# Fitting a helical minibinder to the protease Prp

How do you grip a surface that is greasy in the middle and charged at the edges? That is the problem posed by this site on Prp, a ribosomal processing cysteine protease from Eubacteriales. Its helices present Ile37, Leu48, Phe56, Leu84 and Phe88, bordered by Asp55, Lys83 and Lys98. A binder must cover the hydrocarbon without stranding polar groups.

Nothing here is measured: the structures are predictions, and every outcome comes from comparing predicted interfaces.

Target sequence: MKQSTHNLRIVFARREGRIYGFVVTGHAGYGEEGEDIVCSAVSSAVQLVCNTVTDFFNADADAAVGENRIELRLNSSDDPSEKLLEAFRDHMEYIQAKYPGVKVETREA

Starting binder: DDDDEEQIKSNQEYFIKFFKKHLEDMEAILKAAEDDGEDDEEIVEEFSEIHKRLLDNMKNGKFTVDDAEELLKIQRFLFELADN

Co-folded model of the target and the binder:
């Protein structure tokens, strides 16, 4: 039974119609389950988004990696980063549609 | 701090190598999966043009959100190939 590895959750934070961040939980602490195609797809997208926002867009943003948690938060508005976050949410919703063990939420501040 | 700036440049260089490898792997996957009757040569050529453009933009400080969205589309495409 692999249902414990399907408790991957991505929560997007939105304020006044704009996404300003996200939190991923349940992925980084699984270790052995990291060869799951779903975990790999989410991890690759998270890496792309975080590196682009912080390293190429140089946005005023904080990224944090914890034991079972990855978080990115824009501290001020940055249009290209916000557009990328919308595309990232669309991609995560696509994965959720195929693999319901992935949960995607958007929370209004 | 000079160490922070050096780390940022090192992170960018590592990321560029990661994407170069990622795009090369996608091209290999496309070639391996071409027996489904699509126009594989045109797809591989289009991918090579995308690859060159994205790497050039990263190196020259011209990497845009459209470029990053295109990389997400490439990751989705790889996910779809692996899911099949």
């Amino acid at each position: 039974m692999k249902q414990s590895t399907h408790n991957l959750r991505i929560v997007f934070a939105r304020r006044e119609g704009r996404i300003y961040g996200f939190v991923v939980t349940g992925h980084a602490g699984y270790g052995e389950e990291g060869e799951d195609i779903v975990c790999s797809a989410v991890s690759s997208a998270v890496q792309l988004v975080c590196n682009t926002v912080t390293d190429f867009f140089n946005a005023d943003a904080d990224a944090a990696v914890g034991e079972n948690r990855i978080e990115l938060r824009l501290n001020s508005s940055d249009d290209p980063s916000e557009k990328l976050l919308e595309a990232f949410r669309d991609h995560m919703e696509y994965i959720q549609a195929k693999y319901p063990g992935v949960k995607v939420e958007t929370r209004e501040a | 701090d000079d160490d922070d700036e050096e780390q940022i440049k090192s992170n960018q260089e590592y990321f560029i190598k990661f994407f170069k490898k990622h795009l090369e792997d996608m091209e290999a996957i496309l070639k391996a999966a071409e027996d489904d009757g699509e126009d594989d040569e045109e797809i591989v050529e289009e991918f090579s043009e995308i690859h060159k453009r994205l790497l050039d933009n990263m190196k020259n400080g011209k990497f845009t959100v459209d470029d990053a969205e295109e990389l997400l589309k490439i990751q989705r495409f790889l996910f779809e190939l692996a899911d099949n």

The 84-residue binder meets Prp mainly through its first and third helices, and serves as the current lead until a design beats it. Edited positions always belong to the binder, and the residues they contact belong to the target.

## Phenylalanine 63 to valine, valine 65 to phenylalanine, arginine 76 to isoleucine

The binder's loop residue Phe63 rests on the target's Thr52 and Phe56. In helix 3, Val65 nestles among Phe57, Pro80, Lys83 and Leu84, while Arg76 lies against His91 and Tyr94.

These edits are expected to hurt badly, and no reliable binding mode emerges. Exchanging large and small side chains may leave a hole at 63 and crowding at 65.

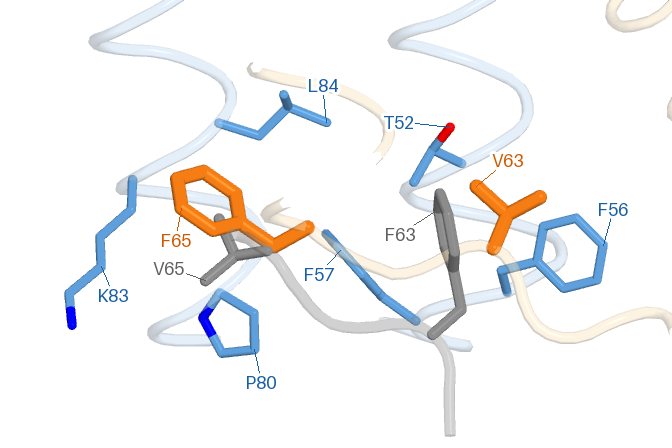
Valine 65 to phenylalanine and phenylalanine 63 to valine near target Thr52, Phe56, Phe57 and Leu84, with old side chains gray, new ones orange and target residues blue. Each close-up shows one of several predicted models, with close polar atoms joined by dashes; the text goes by what most predictions agree on, which may be fewer bonds.

## Glutamate 69 to aspartate, phenylalanine 79 to tryptophan, alanine 82 to lysine

Along helix 3, Glu69 forms a salt bridge with the target's Lys83, Phe79 sits among Ile37, Ala41, Tyr94, Ile95 and Tyr99, and Ala82 touches Ile37.

The trio is expected to hurt severely, leaving the binder's placement uncertain. Tryptophan may be too bulky for so enclosed a pocket.

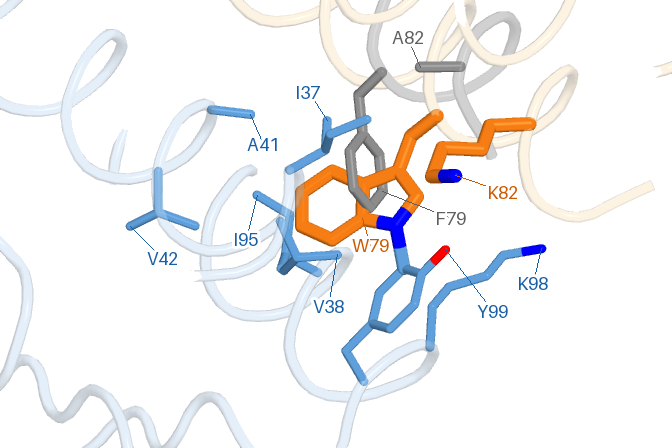
Phenylalanine 79 to tryptophan and alanine 82 to lysine near target Ile37, Ala41, Ile95 and Tyr99.

## Glutamine 12 to arginine, glutamate 80 to glutamine, alanine 82 to glutamate

Gln12, in helix 1, hydrogen-bonds to the backbone of the target's Asp55 and leans on Phe56. Glu80 hydrogen-bonds to Tyr94, and Ala82 meets Ile37.

This design is also expected to hurt greatly. With no dependable complex to inspect, one guess is that a charge at 82 suits the nonpolar Ile37 poorly.

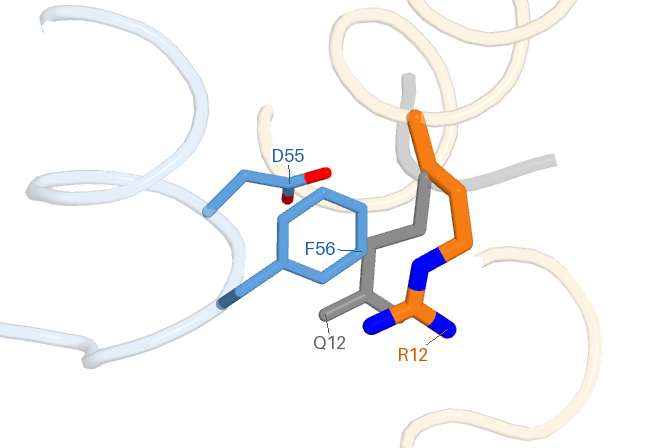
Glutamine 12 to arginine beside target Asp55 and Phe56.

## Glutamine 12 to serine, alanine 68 to proline, aspartate 83 to glutamate

Gln12 contacts the target's Asp55 and Phe56, and Ala68 touches Leu84. Asp83, near the binder's end, pairs with Lys98 and hydrogen-bonds to Tyr99.

Changing all three is expected to hurt a great deal, and the binder finds no convincing position. Proline lacks a backbone hydrogen-bond donor and could distort helix 3.

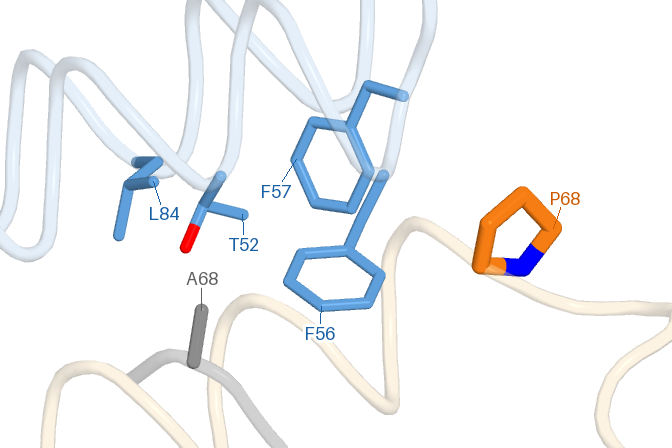
Alanine 68 to proline, laid onto the earlier design's pose, near target Phe56, Phe57 and Leu84.

## Isoleucine 16 to leucine, phenylalanine 19 to valine, alanine 68 to arginine

In helix 1, Ile16 has no lasting target contact, while Phe19 covers the target's Leu48. Ala68 faces Leu84.

The edits are expected to hurt heavily, with no trustworthy docking. Valine may fall short of Leu48, and arginine brings bulk and charge to a nonpolar contact.

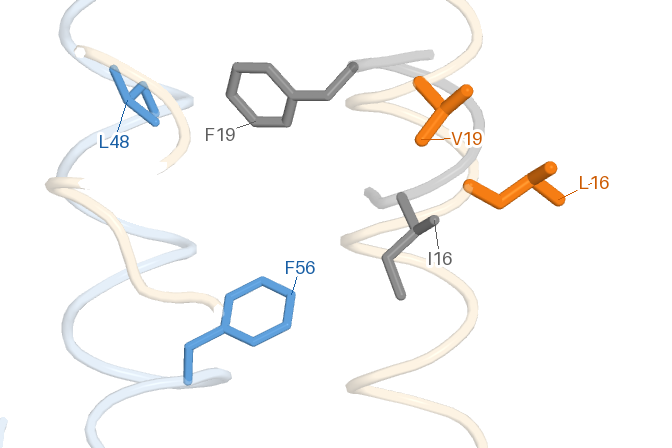
Phenylalanine 19 to valine and isoleucine 16 to leucine, laid onto the earlier design's pose, near target Leu48 and Phe56.

## Isoleucine 16 to leucine, alanine 68 to glycine, leucine 71 to methionine

Ile16 stands clear of the target, while Ala68 and Leu71 of helix 3 meet its Leu84 and Leu48, respectively.

Modest as they look, these edits are expected to hurt sharply, and the complex is again uncertain. Glycine may loosen the helix. Since designs with proline and arginine also suffer, position 68 plausibly wants something small that favors a helix.

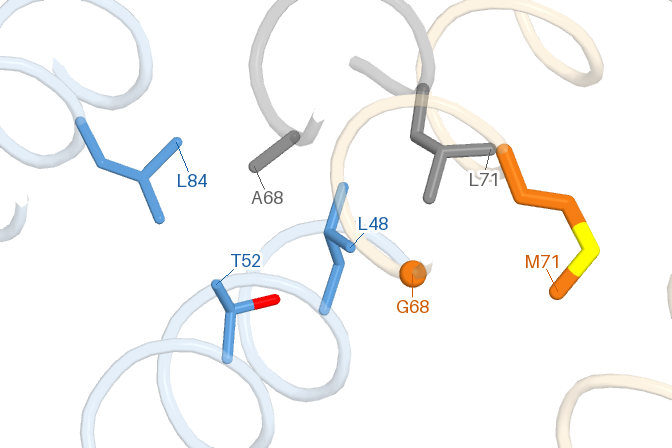
Alanine 68 to glycine and leucine 71 to methionine, laid onto the earlier design's pose, near target Leu48, Thr52 and Leu84.

## Threonine 64 to methionine, alanine 82 to leucine, aspartate 83 to methionine

Thr64, in the loop, only grazes the target's Phe57. Ala82 touches Ile37, and Asp83 engages Lys98 and Tyr99.

This greasier design is expected to hurt badly, yielding no clear binding mode. Methionine cannot reproduce aspartate's salt bridge, which may contribute.

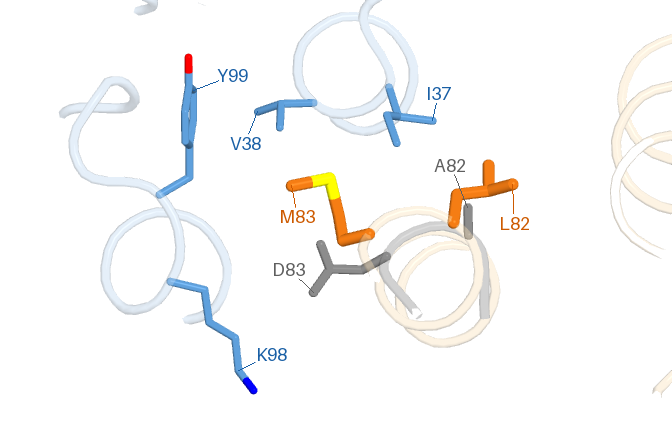
Aspartate 83 to methionine and alanine 82 to leucine near target Ile37, Val38, Lys98 and Tyr99.

## Phenylalanine 15 to arginine, glutamate 69 to isoleucine, phenylalanine 79 to leucine

Phe15, in helix 1, spans the target's Leu48, Asn51 and Phe56. Glu69 pairs with Lys83, and Phe79 fills the pocket between Ile37 and Ile95.

The combination is expected to make little difference, so the starting binder remains the current lead. Arg15 keeps only Phe56, Ile69 touches Lys83 and Ala87 without a salt bridge, and Leu79 retains Ala41, Tyr94 and Ile95. New contacts elsewhere, including binder Ile29 with target Ile37, may offset the losses.

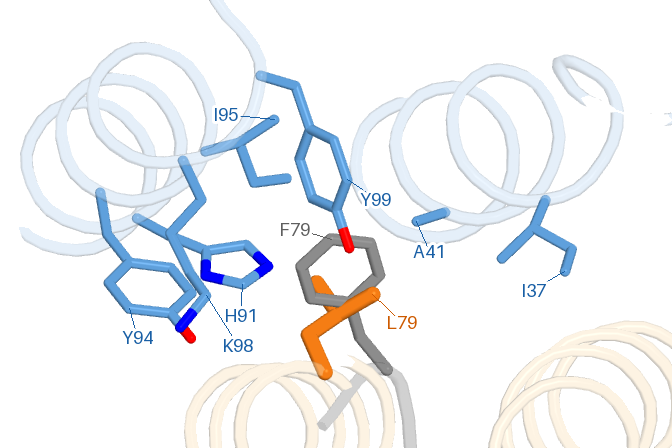
Phenylalanine 79 to leucine among target Ile37, Ala41, Tyr94, Ile95 and Tyr99.

## Phenylalanine 15 to isoleucine, phenylalanine 79 to tyrosine, glutamate 80 to leucine

Phe15 covers the target's Leu48, Asn51 and Phe56, Phe79 occupies the Ile95 pocket, and Glu80 bonds to Tyr94.

Here the edits are expected to hurt greatly, and no credible complex forms. Tyrosine's hydroxyl could make the ring too long or too polar for that pocket.

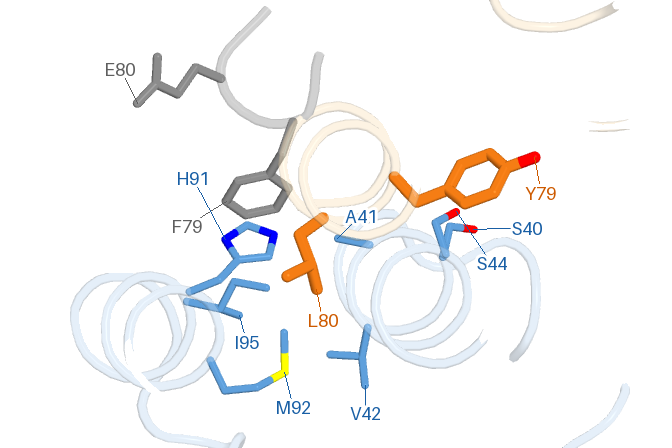
Phenylalanine 79 to tyrosine and glutamate 80 to leucine, laid onto the earlier design's pose, near target Ala41, His91 and Ile95.

## Phenylalanine 63 to methionine, leucine 72 to isoleucine, phenylalanine 79 to tyrosine

Phe63 lies on the target's Thr52 and Phe56. Leu72, midway along helix 3, sits among Ala45, Leu48, Ala87 and Phe88, with Phe79 two turns further on.

These conservative edits are expected to hurt severely, leaving the docking unresolved. Tyrosine is again a suspect, although isoleucine's branching near the backbone may also fit poorly.

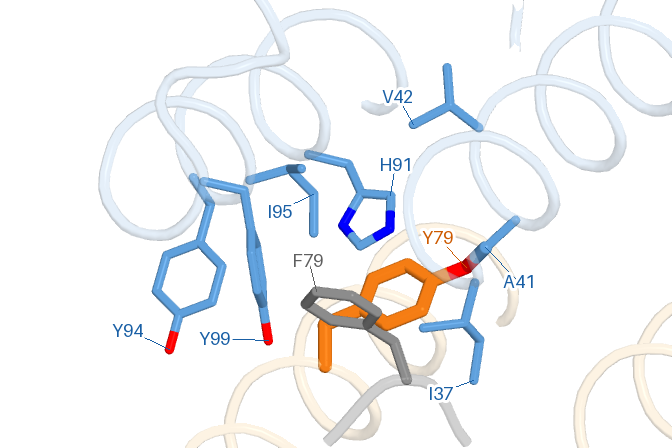
Phenylalanine 79 to tyrosine among target Ile37, Ala41, Tyr94, Ile95 and Tyr99.

## Methionine 26 to asparagine, leucine 72 to phenylalanine, phenylalanine 79 to leucine

Met26, in helix 1, makes no persistent target contact. Leu72 occupies the hollow by the target's Phe88, and Phe79 the pocket by Ile95.

The design is expected to help greatly and becomes the current lead, carrying all three edits forward. Phe72 keeps leucine's partners and adds His91. Leu79 touches Ile37, Val38, Ile95 and Tyr99, with a backbone hydrogen bond to Tyr99. Asn26 stays off the interface, and the Glu69 salt bridge disappears. More bulk at 72 and less at 79 may seat the helix better, though no edit can be credited alone.

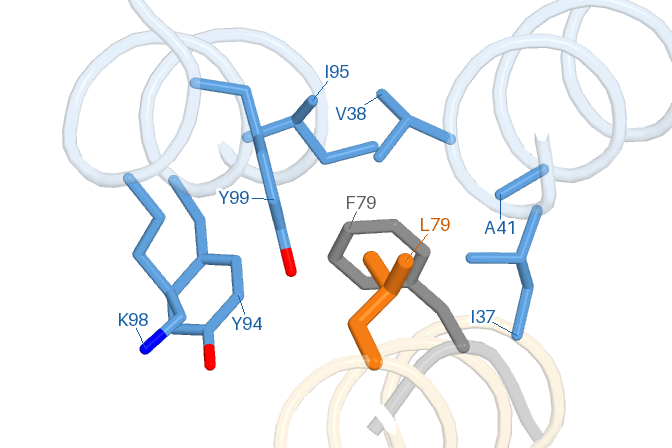
Phenylalanine 79 to leucine among target Ile37, Val38, Ile95 and Tyr99.

## Phenylalanine 15 to methionine, phenylalanine 63 to methionine, phenylalanine 72 to leucine

In the current lead, Phe15 touches the target's Gln47, Leu48, Asn51 and Phe56. Phe63 meets Leu48 and Thr52, and Phe72 reaches from Ala45 to His91.

Removing the three rings is expected to hurt badly. The binder shifts, each methionine touches only Phe56, and Leu72 lacks the contacts with Ala87 and Phe88. The broad aromatic faces probably help hold the binder in register.

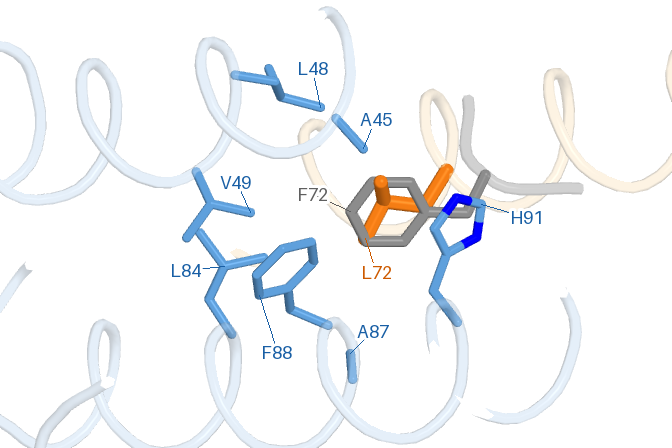
Phenylalanine 72 to leucine among target Ala45, Leu48, Ala87, Phe88 and His91.

## Isoleucine 16 to glutamine, leucine 78 to phenylalanine, glutamate 80 to lysine

Ile16 now rests on the target's Phe56, Leu78 brushes Ile37, and Glu80 hydrogen-bonds to Tyr94.

A large effect follows: the edits are expected to hurt. None of the new side chains holds a stable target contact, and binder Gln12 loses its hydrogen bond. Lys80 may also be repelled by the target's nearby Lys98.

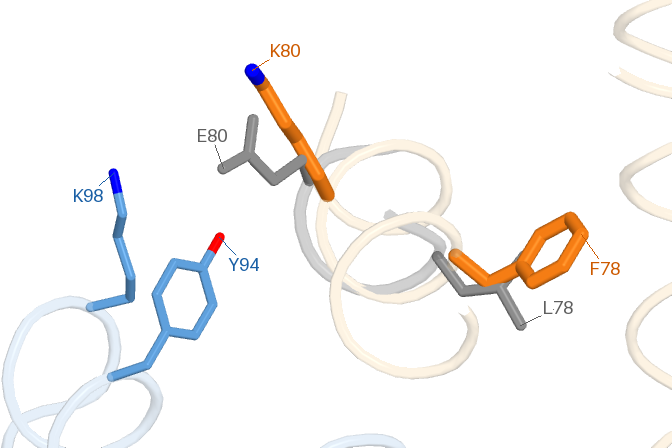
Glutamate 80 to lysine and leucine 78 to phenylalanine, with target Tyr94 and Lys98.

## Asparagine 11 to glutamate, glutamine 12 to arginine, alanine 82 to leucine

Asn11 and Gln12 both hydrogen-bond to the target's Asp55, with Gln12 also touching Phe56. Ala82 meets Ile37.

This design is expected to hurt. Glu11 makes no lasting contact, Arg12 merely skims Phe56, and Leu82 keeps Ile37. Trading two hydrogen bonds for a negative charge near Asp55 is a plausible cause.

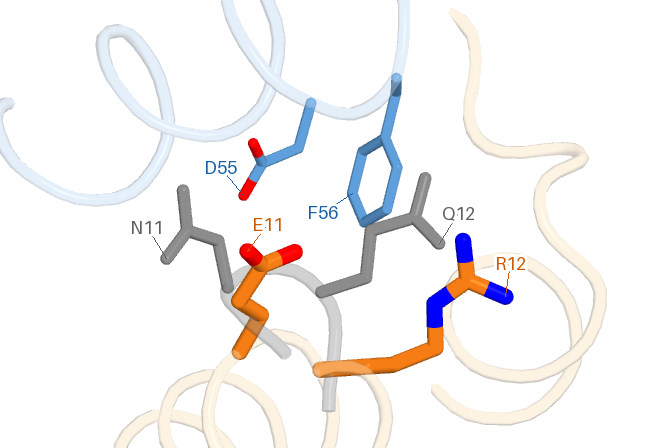
Glutamine 12 to arginine and asparagine 11 to glutamate near target Asp55 and Phe56.

## Histidine 22 to lysine, methionine 58 to alanine, arginine 76 to glutamate

His22, in helix 1, lies against the target's Ser44, and Met58, in helix 2, against Phe56. Arg76 hydrogen-bonds to His91 and leans on Tyr94.

Together the edits are expected to hurt substantially. Lys22 hydrogen-bonds to Ser44 and Glu76 keeps arginine's partners, while Ala58 and binder Gln12 lose their contacts. These changes do not readily explain so large a drop.

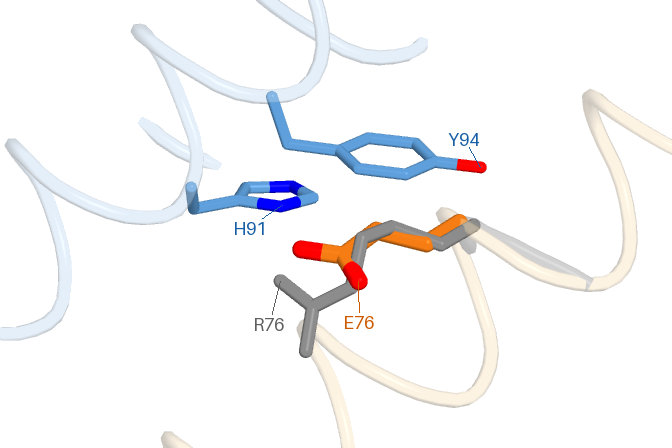
Arginine 76 to glutamate beside target His91 and Tyr94.

## Aspartate 1 to serine, alanine 33 to phenylalanine, methionine 58 to alanine

Neither Asp1, at the chain's tip, nor Ala33, in helix 1, has a regular target contact. Met58 touches the target's Phe56.

The edits are expected to help, and all three enter the current lead. Phe33 reaches Ile37, Ala58 just grazes Phe56, and Ser1 stays free. Binder Gln12 releases Asp55, but Asn11 gains a hydrogen bond to target Asn58, Tyr14 meets Asp55 and Phe15 reaches Thr52. Extra cover for Ile37 and a resettled helix 1 may account for the gain. Ala58 also appears in the previous design, so it is no guarantee of improvement.

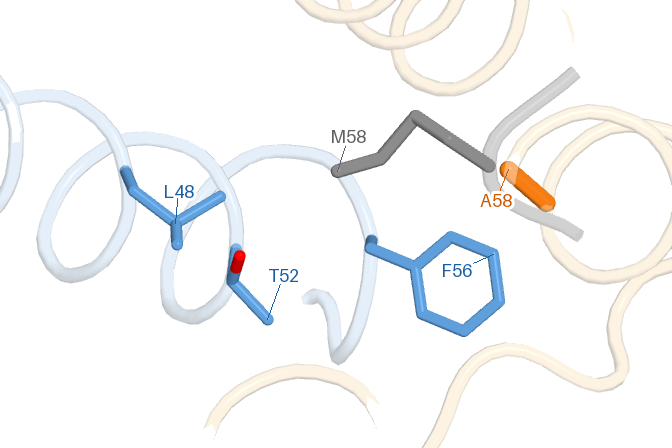
Methionine 58 to alanine near target Leu48, Thr52 and Phe56.

## What Prp wants from a binder

That last design is the best overall, with a confidently modelled interface predicted to be far better than the start's. It carries Ser1, Asn26, Phe33, Ala58, Phe72 and Leu79.

Final binder: SDDDEEQIKSNQEYFIKFFKKHLEDNEAILKAFEDDGEDDEEIVEEFSEIHKRLLDNAKNGKFTVDDAEELFKIQRFLLELADN

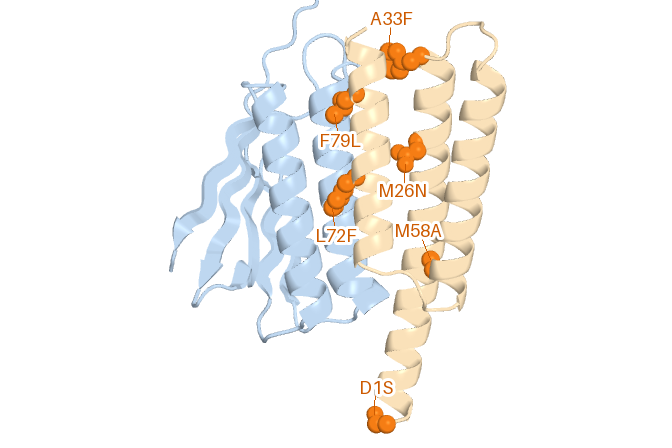
The final complex, with the target pale blue, the binder pale orange and side chains that differ from the start as orange spheres.

Because edits come in threes, preferences at single positions are inferences. The predictions favor an aromatic core, with binder Phe15, Phe18, Phe19 and Phe63 covering the target from Leu48 to Phe56, and Phe72 beside Phe88 and His91. They favor leucine at 79 in the Ile95 pocket, compact Val65 against Leu84, and Phe33 and Ala82 around Ile37.

At the rim, they favor polar side chains: binder Asn11 for target Asn58, His22 for Ser44, Gln75 and Arg76 for His91, Glu80 for Lys98, and Asp83 for Tyr99. The salt bridge to target Lys83 appears dispensable.

They disfavor designs with tyrosine or tryptophan at 79, with proline, glycine or arginine at 68, without the ring at 63, or with like charges placed near the target's Asp55 or Lys98.